# Side-chain requirements at a minibinder–nuclease interface

The target was a nuclease with the sequence: MCEHGDRCSSFAPGHALHLIQARIAAATPAEWVDGIVESADAVSGDLVVRGLDGRAHALWNGSGAALEAPTGSPVALHLRYGVLSVGRTQFNVAGE

The starting design was an 89-residue minibinder: NNLKKIKVESEDDYVAVVLIVMDELEKKYGDKLKPYRALVLGMVSSAVATMLKEGEKAMEEILEEFVKEEPDAEIYKDYIIKLVKILLN

Folding the sequences together gives this model.
Amino acid sequence: MCEHGDRCSSFAPGHALHLIQARIAAATPAEWVDGIVESADAVSGDLVVRGLDGRAHALWNGSGAALEAPTGSPVALHLRYGVLSVGRTQFNVAGE
Amino acid sequence: NNLKKIKVESEDDYVAVVLIVMDELEKKYGDKLKPYRALVLGMVSSAVATMLKEGEKAMEEILEEFVKEEPDAEIYKDYIIKLVKILLN
Repeated sequence: MCEHGDRCSSFAPGHALHLIQARIAAATPAEWVDGIVESADAVSGDLVVRGLDGRAHALWNGSGAALEAPTGSPVALHLRYGVLSVGRTQFNVAGE
Repeated sequence: NNLKKIKVESEDDYVAVVLIVMDELEKKYGDKLKPYRALVLGMVSSAVATMLKEGEKAMEEILEEFVKEEPDAEIYKDYIIKLVKILLN
């Protein structure tokens, strides 16, 4: 795990959210998909988000997203850069 | 391609440069980039920041060091350097 201020290049999906990741997702607003959490397992870190487009997205996050976004939570998902937005909090997520 | 120099005066300008470089990489590499998108985003953000703060030579050096630690990123290095030079030099 890379520490803050470290020059480590680890951008591993599902771990710590990087500032540039969040900013580039914010700069591409058309790429967000609104959805609802269909399932969330706080032990495994697995989530399924059902997009309003009807598609299910299987996600993983190791930093507590499943605790913050229980089943039924409204969320937004940035598929290209792997950002899950839950209220004012954002998480780096792995997909598929 | 009609890329022009960008004057970076704000954080929004920095983010715009990173996005332009990422978009050009998507155009050139297509599906090959997809599994490396997160890795390459880190590479590009570091290259742009270093170019702005320390210049071309420093940016090239940090990308050489990046590739030593992440060999899968090697194929992207030279085009990133080219794009950053066009946009910021």

The site centred on a target helix bearing Ile20, Gln21, Arg23 and Ile24, flanked by the loop residues Phe11, Thr28, Arg80 and Tyr81. The binder met this surface with its first and second helices. Each candidate was made from the running best and compared with it. All structures and changes in binding were computed, not measured.

## The second helix and its neighbour

The first candidate changed arginine 37 to asparagine in the binder's second helix. The arginine had rested against target Arg80 and Tyr81, close to the like charge of Arg80. The variant was predicted to bind much less strongly than the starting design. Asn37 hydrogen-bonded to the Arg80 backbone and binder Asp23 gained a salt bridge to that residue, but binder Leu41 lost target Ile20. The new polar contacts apparently did not repay the lost packing.

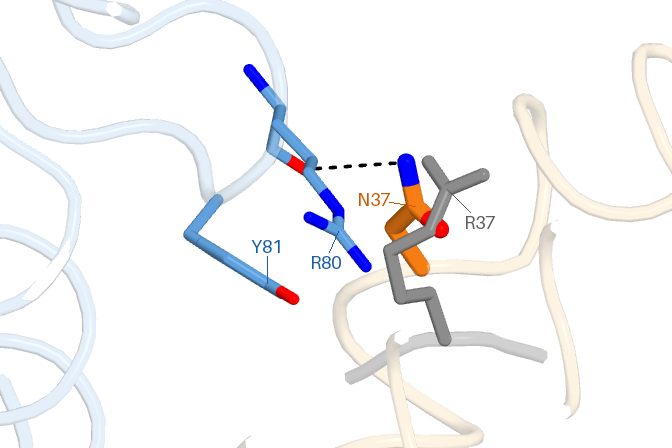
Arginine 37 (gray) to asparagine (orange), with target Arg80 and Tyr81 in blue. Each close-up shows one of several predicted models, with close polar atoms joined by dashes; the text goes by what most predictions agree on, which may be fewer bonds.

In the first helix, glutamate 11 to tyrosine was paired with leucine 19 to lysine. The glutamate had formed a salt bridge with target Arg23, and the leucine had covered target Ile24 and Thr28. The pair made predicted binding worse. The binder docked differently, with Tyr11 on target Glu38 and Arg50 and Lys19 on target Leu52, suggesting that the altered helix no longer matched its original site.

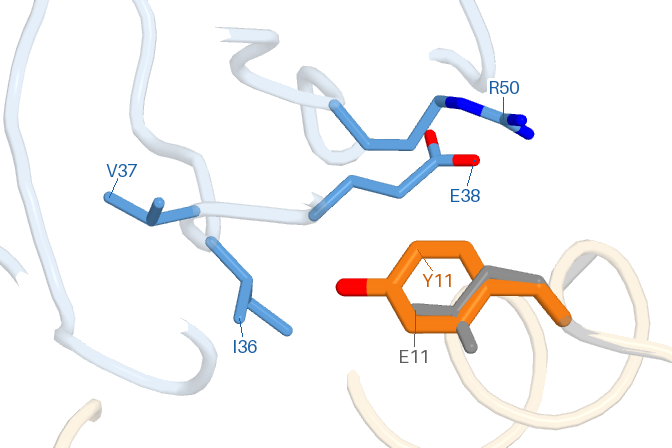
Glutamate 11 to tyrosine near target Glu38 and Arg50, with the old binder laid onto the new pose.

Serine 45 to phenylalanine enlarged a second-helix residue that touched target Ile20. It rendered the modelled binder far less sticky toward the target. No reliable binding arrangement emerged, perhaps because the ring could not fit where serine had.

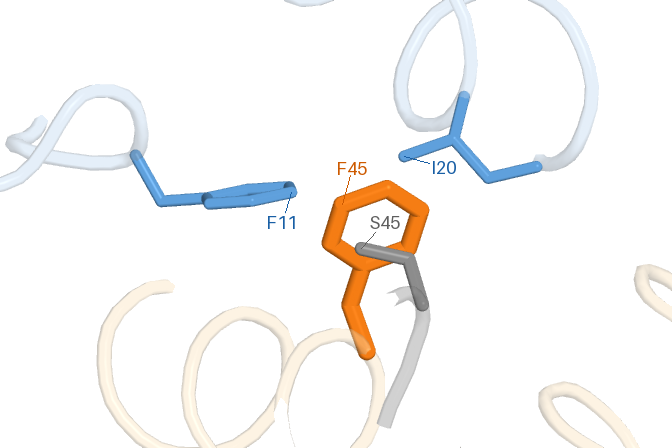
Serine 45 to phenylalanine, with target Phe11 and Ile20.

Arginine 37 to leucine placed a nonpolar side chain at the contact with target Arg80 and Tyr81. The prediction was a much worse binder. Leu37 still lay against both residues, so the contacts did not explain the loss, but removing the like charge was evidently not sufficient for a gain.

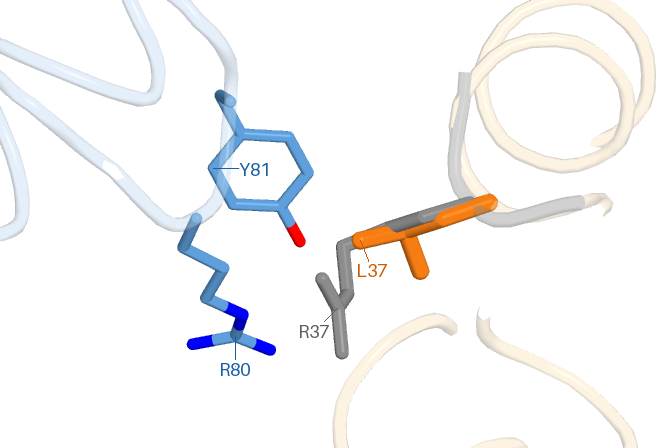
Arginine 37 to leucine, beside target Arg80 and Tyr81.

Alanine 38 to leucine extended a second-helix side chain that touched target Phe11. Predicted affinity went up, and this candidate became the running best. In a shifted pose, Leu38 kept Phe11 and also reached target Pro13 and Gln21, probably burying surface that a methyl group had left uncovered.

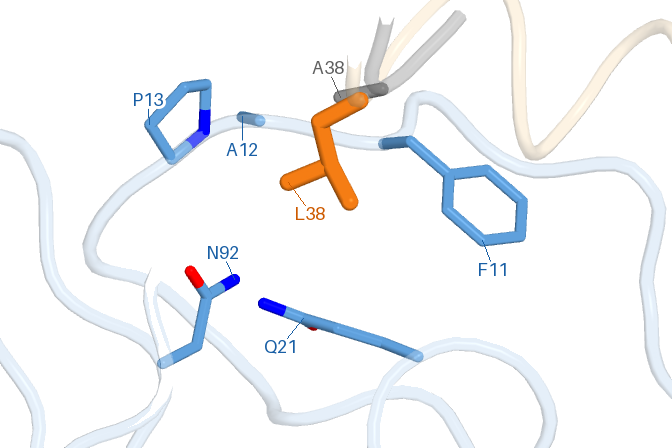
Alanine 38 to leucine, among target Phe11, Pro13 and Gln21.

## Along the first helix

Glutamate 11 to serine came with glutamate 70 to lysine. Binder Glu11 had lain along target Arg23 and paired with its charge, whereas Glu70, in a binder loop, had no lasting target contact. Against the running best, the computed outcome was a large loss. The pose shifted, Ser11 only grazed target Glu38 and Thr71, and Lys70 stayed unengaged. Binder Val18, Leu38 and Leu41 lost target Ile20, Phe11 and Ile24, respectively. The salt bridge may have helped position the binder, although neither substitution was tested alone.

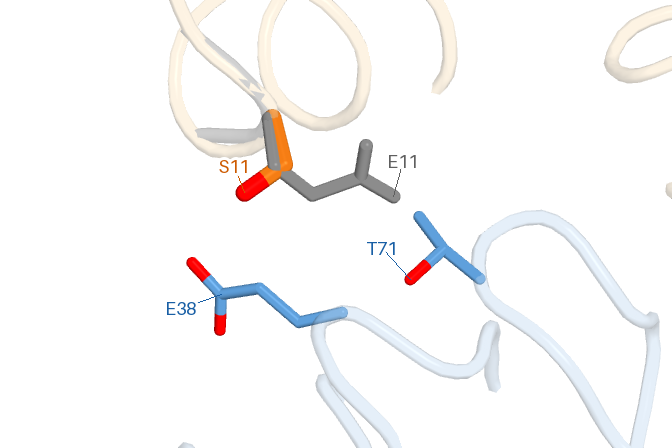
Glutamate 11 to serine near target Glu38 and Thr71, with the old binder laid onto the new pose.

Valine 15 to lysine and leucine 19 to tyrosine altered first-helix residues that had touched target Arg23 and target Ile24 and Thr28, respectively. This candidate was expected to bind far less strongly than the running best. It could not be placed on the target with confidence, and repulsion between the lysine and Arg23 was one plausible contributor.

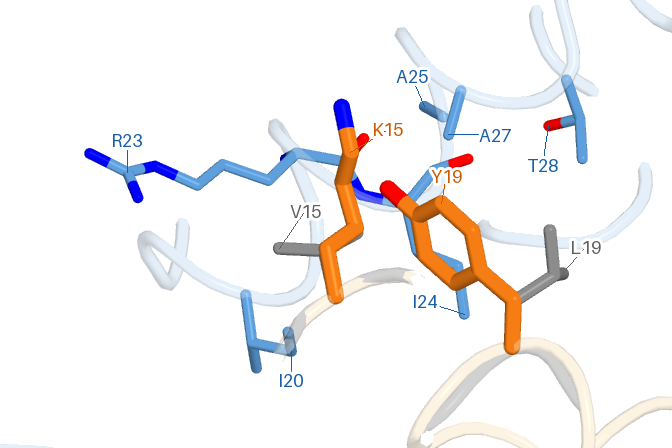
Valine 15 to lysine and leucine 19 to tyrosine, laid onto the earlier pose beside target Arg23, Ile24 and Thr28.

Leucine 19 to tyrosine was then made alone, at the same contact with target Ile24 and Thr28. It worsened predicted binding. Tyr19 retained both partners, so the contacts gave no clear cause, though a rigid ring with a hydroxyl may fit them less well. The milder loss suggested that binder Lys15 had added to the damage in the preceding pair.

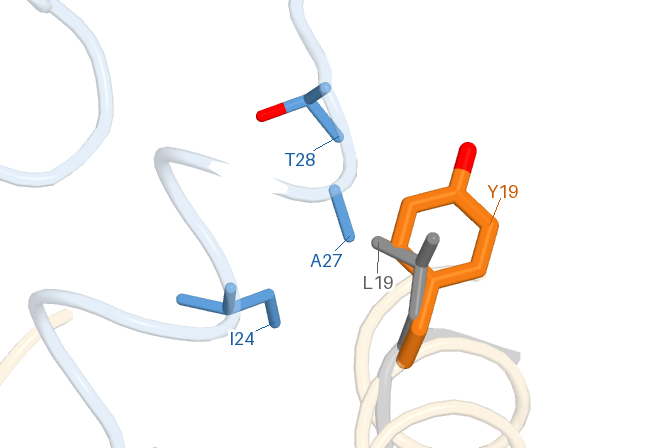
Leucine 19 to tyrosine, with target Ile24, Ala27 and Thr28.

Glutamate 26 to isoleucine replaced a first-helix residue that formed a salt bridge with target Arg80. The substitution left the binder with far weaker predicted binding. No dependable pose was found, consistent with a need for negative charge opposite Arg80.

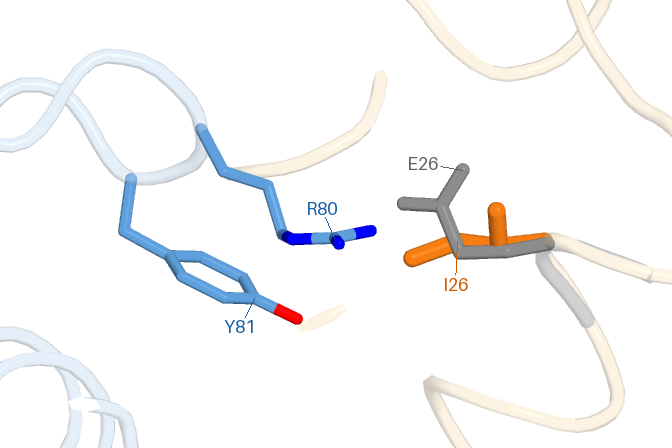
Glutamate 26 to isoleucine, laid onto the earlier pose beside target Arg80 and Tyr81.

## The target helix and its flanking loops

Glutamate 11 to tyrosine was combined with leucine 38 to phenylalanine. The glutamate had paired with target Arg23, and the leucine had met target Phe11, Pro13 and Gln21. The computed result was a much poorer binder. Tyr11 lay on target Leu19 and Arg23, while Phe38 kept the leucine's partners and added target Ala12. Binder Asp12 took up a salt bridge with Arg23, and binder Tyr14 reached target Ile20. These contacts left the loss unexplained: a more extensive interface was not necessarily a more favorable one.

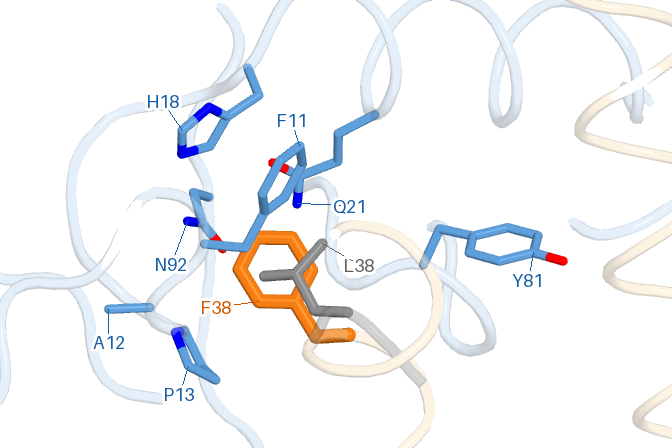
Leucine 38 to phenylalanine, among target Phe11, Ala12, Pro13 and Gln21.

In the second helix, arginine 37 to threonine accompanied alanine 49 to aspartate. The arginine had touched target Arg80 and Tyr81 and, in this background, hydrogen-bonded to the Arg80 backbone; the alanine had no persistent contact. Predicted affinity rose, and both substitutions joined Leu38 in the running best. Thr37 rested against Tyr81, while Asp49 made no stable contact. Threonine may have relieved repulsion while fitting Tyr81 compactly, but an indirect effect of the aspartate could not be excluded.

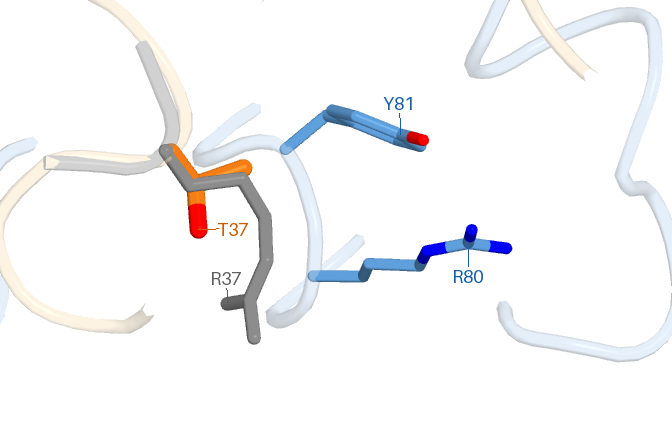
Arginine 37 to threonine, with target Arg80 and Tyr81.

Valine 18 to alanine and leucine 19 to phenylalanine changed adjacent binder residues, the first over target Ile20 and the second over target Ile24 and Thr28. The predicted outcome was a large loss relative to the running best. Ala18 only brushed Ile20 and Ile24, while Phe19 kept the leucine's contacts. Extra bulk at one position probably could not fill the gap at the other.

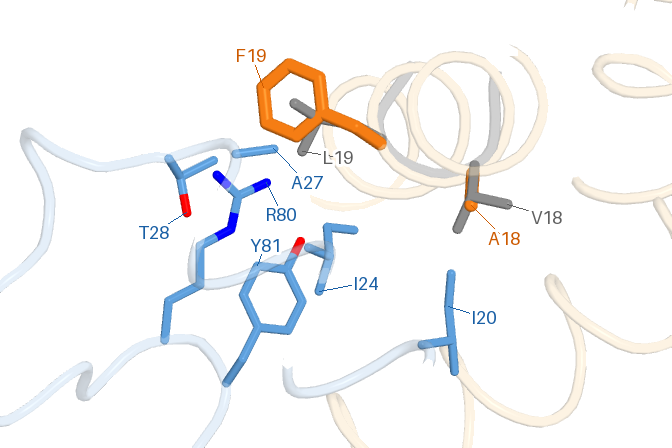
Valine 18 to alanine and leucine 19 to phenylalanine, with target Ile20, Ile24 and Thr28.

Valine 15 to glutamine came with leucine 38 to isoleucine. The valine had touched target Arg23, and the leucine target Phe11, Pro13 and Gln21. The variant was predicted to bind much more weakly than the running best. Gln15 made only glancing contacts, Ile38 exchanged Pro13 for target Tyr81, and binder Val18 lost target Ile20. Either added polarity at 15 or branching nearer the backbone at 38 could have loosened the fit.

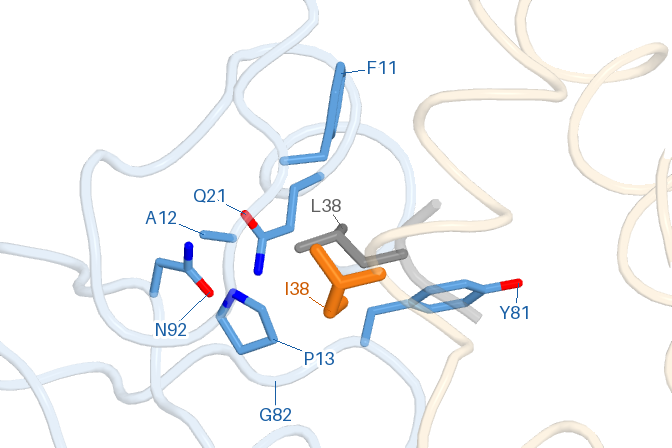
Leucine 38 to isoleucine, with target Phe11, Pro13, Gln21 and Tyr81.

Aspartate 23 to tyrosine was paired with leucine 38 to histidine. In the running best, this first-helix aspartate formed a salt bridge with target Arg80, and the leucine lay against target Phe11, Pro13 and Gln21. Together the substitutions made modelled binding far worse. Tyr23 found no steady partner, and binder Leu41 lost target Tyr81. His38 kept Phe11 and Pro13 and hydrogen-bonded to target Gln21 and Asn92, which apparently did not offset the lost charge pair and packing.

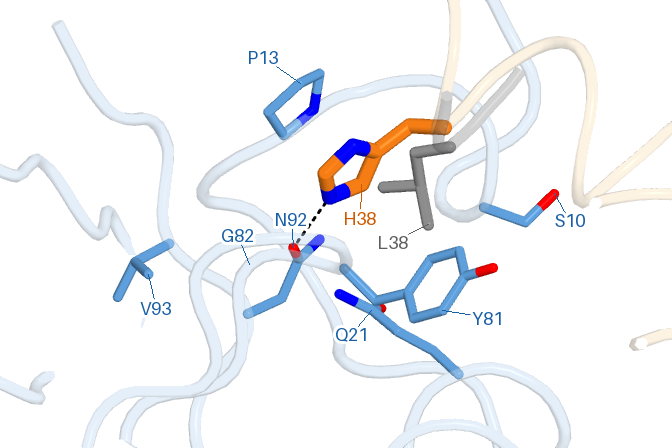
Leucine 38 to histidine, with target Pro13, Gln21, Tyr81 and Asn92.

## The centre and rim of the interface

Leucine 38 to valine and leucine 41 to tryptophan redistributed bulk along the second helix. Binder Leu38 had met target Phe11, Pro13 and Gln21, while Leu41 had spanned target Ile20, Gln21, Ile24 and Tyr81. The pair rendered the binder far less adherent in the prediction. Its placement was uncertain; tryptophan may have crowded the centre while valine fell short of the loop.

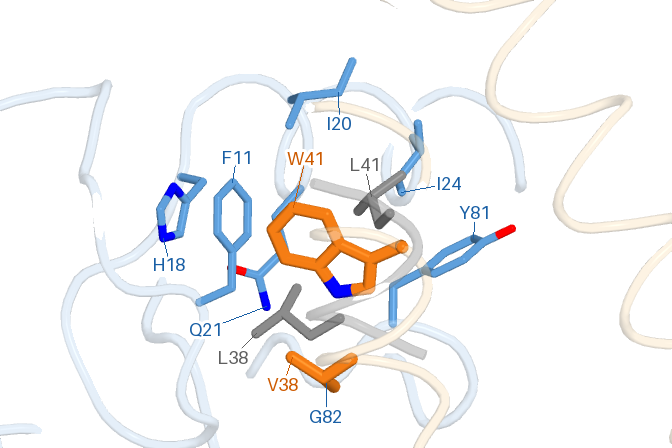
Leucine 38 to valine and leucine 41 to tryptophan, among target Phe11, Ile20, Gln21, Ile24 and Tyr81.

Leucine 41 to arginine changed only that central contact with target Ile20, Gln21, Ile24 and Tyr81. A much worse binder was predicted. No convincing complex formed, probably because burying a charge against mostly nonpolar side chains is costly.

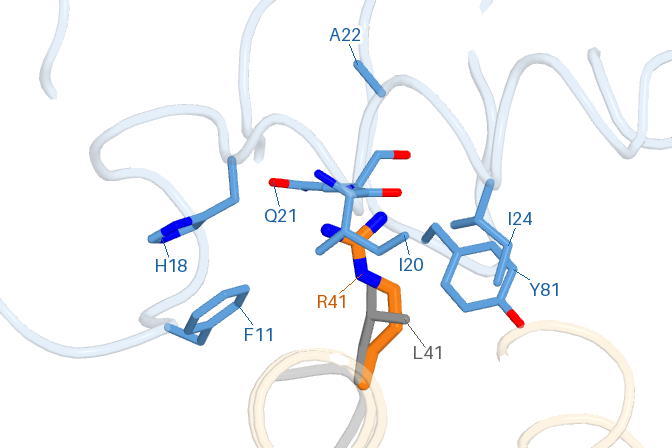
Leucine 41 to arginine, laid onto the earlier pose among target Ile20, Gln21, Ile24 and Tyr81.

Methionine 22 to arginine accompanied glutamate 26 to arginine in the first helix. The methionine had lightly touched target Ile24, Arg80 and Tyr81, and the glutamate had paired with Arg80. Predicted affinity fell steeply. The pose was unresolved, plausibly because attraction to Arg80 had become repulsion.

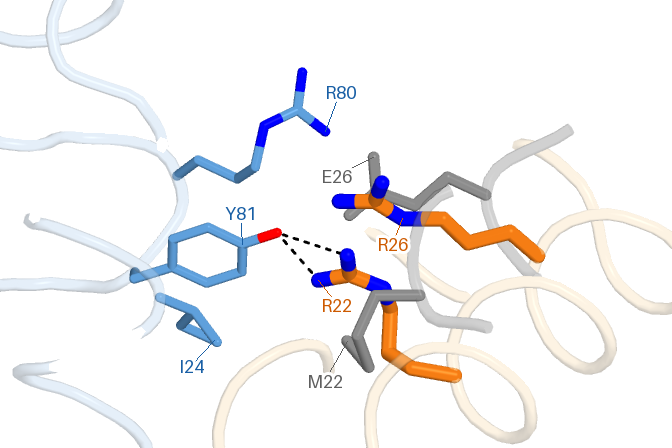
Methionine 22 and glutamate 26, each to arginine, with target Ile24, Arg80 and Tyr81.

Glutamate 11 to tryptophan and threonine 37 to serine changed the binder's contacts with target Arg23 and Tyr81, respectively. Compared with the running best, the computed outcome was a heavy loss. Trp11 lay on target Leu19, Ile20 and Arg23, whereas Ser37 scarcely reached target Arg80 and Tyr81. On the binder, Asp12 gained a salt bridge to Arg23 and Met22 settled against Tyr81, but Leu41 lost Ile20. Looser second-helix packing may have outweighed the additions, though the two substitutions were not separated.

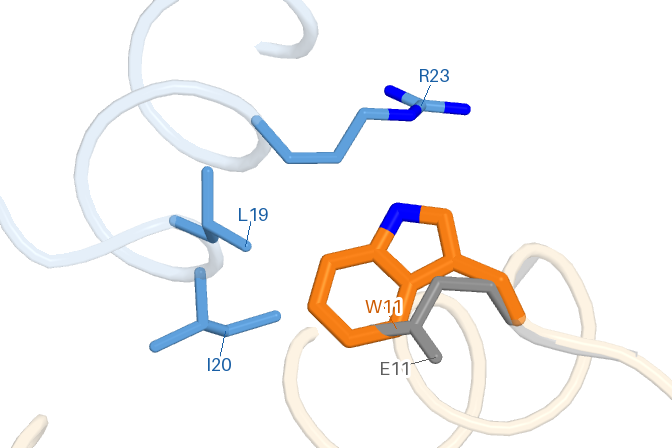
Glutamate 11 to tryptophan near target Leu19, Ile20 and Arg23, with the old binder laid onto the new pose.

## The interface as a whole

The best design overall carried alanine 38 to leucine, arginine 37 to threonine and alanine 49 to aspartate. It was predicted to bind far better than the starting design, through a confidently modelled interface.

Its sequence was: NNLKKIKVESEDDYVAVVLIVMDELEKKYGDKLKPYTLLVLGMVSSAVDTMLKEGEKAMEEILEEFVKEEPDAEIYKDYIIKLVKILLN

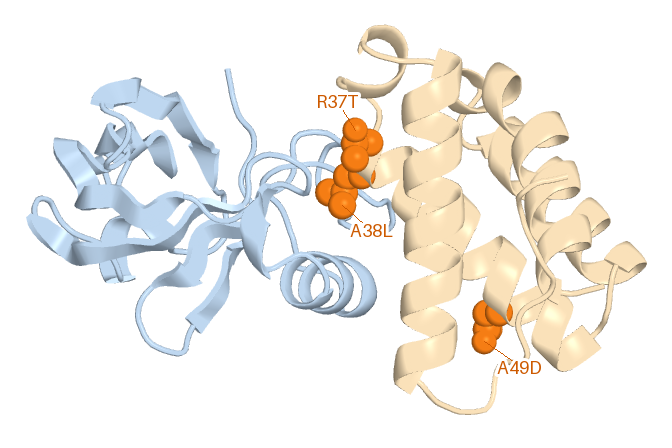
The final complex, with the target pale blue, the binder pale orange and the side chains that differ from the start as orange spheres.

The predictions favored an aliphatic centre, with binder Val18, Leu19 and Leu41 covering target Ile20 and Ile24, and binder Leu38 reaching target Phe11, Pro13 and Gln21. Leucine at 38 was the only improvement traced to a single substitution. Compact binder residues were preferred nearby: Val15 against target Arg23, Ser45 against target Ile20, and Thr37, tested only alongside Asp49, against target Tyr81. At the rim, the predictions favored acids opposite the target's arginines, with binder Glu11 facing Arg23 and binder Asp23 and Glu26 facing Arg80.

They disfavored removing those acids, introducing positive charge on the binding face, and placing aromatic rings at binder positions 11, 19, 38, 41 or 45, although much of this evidence came from paired substitutions. In these models, the target rewarded side chains of matching size and complementary charge more reliably than added bulk or extra hydrogen bonds.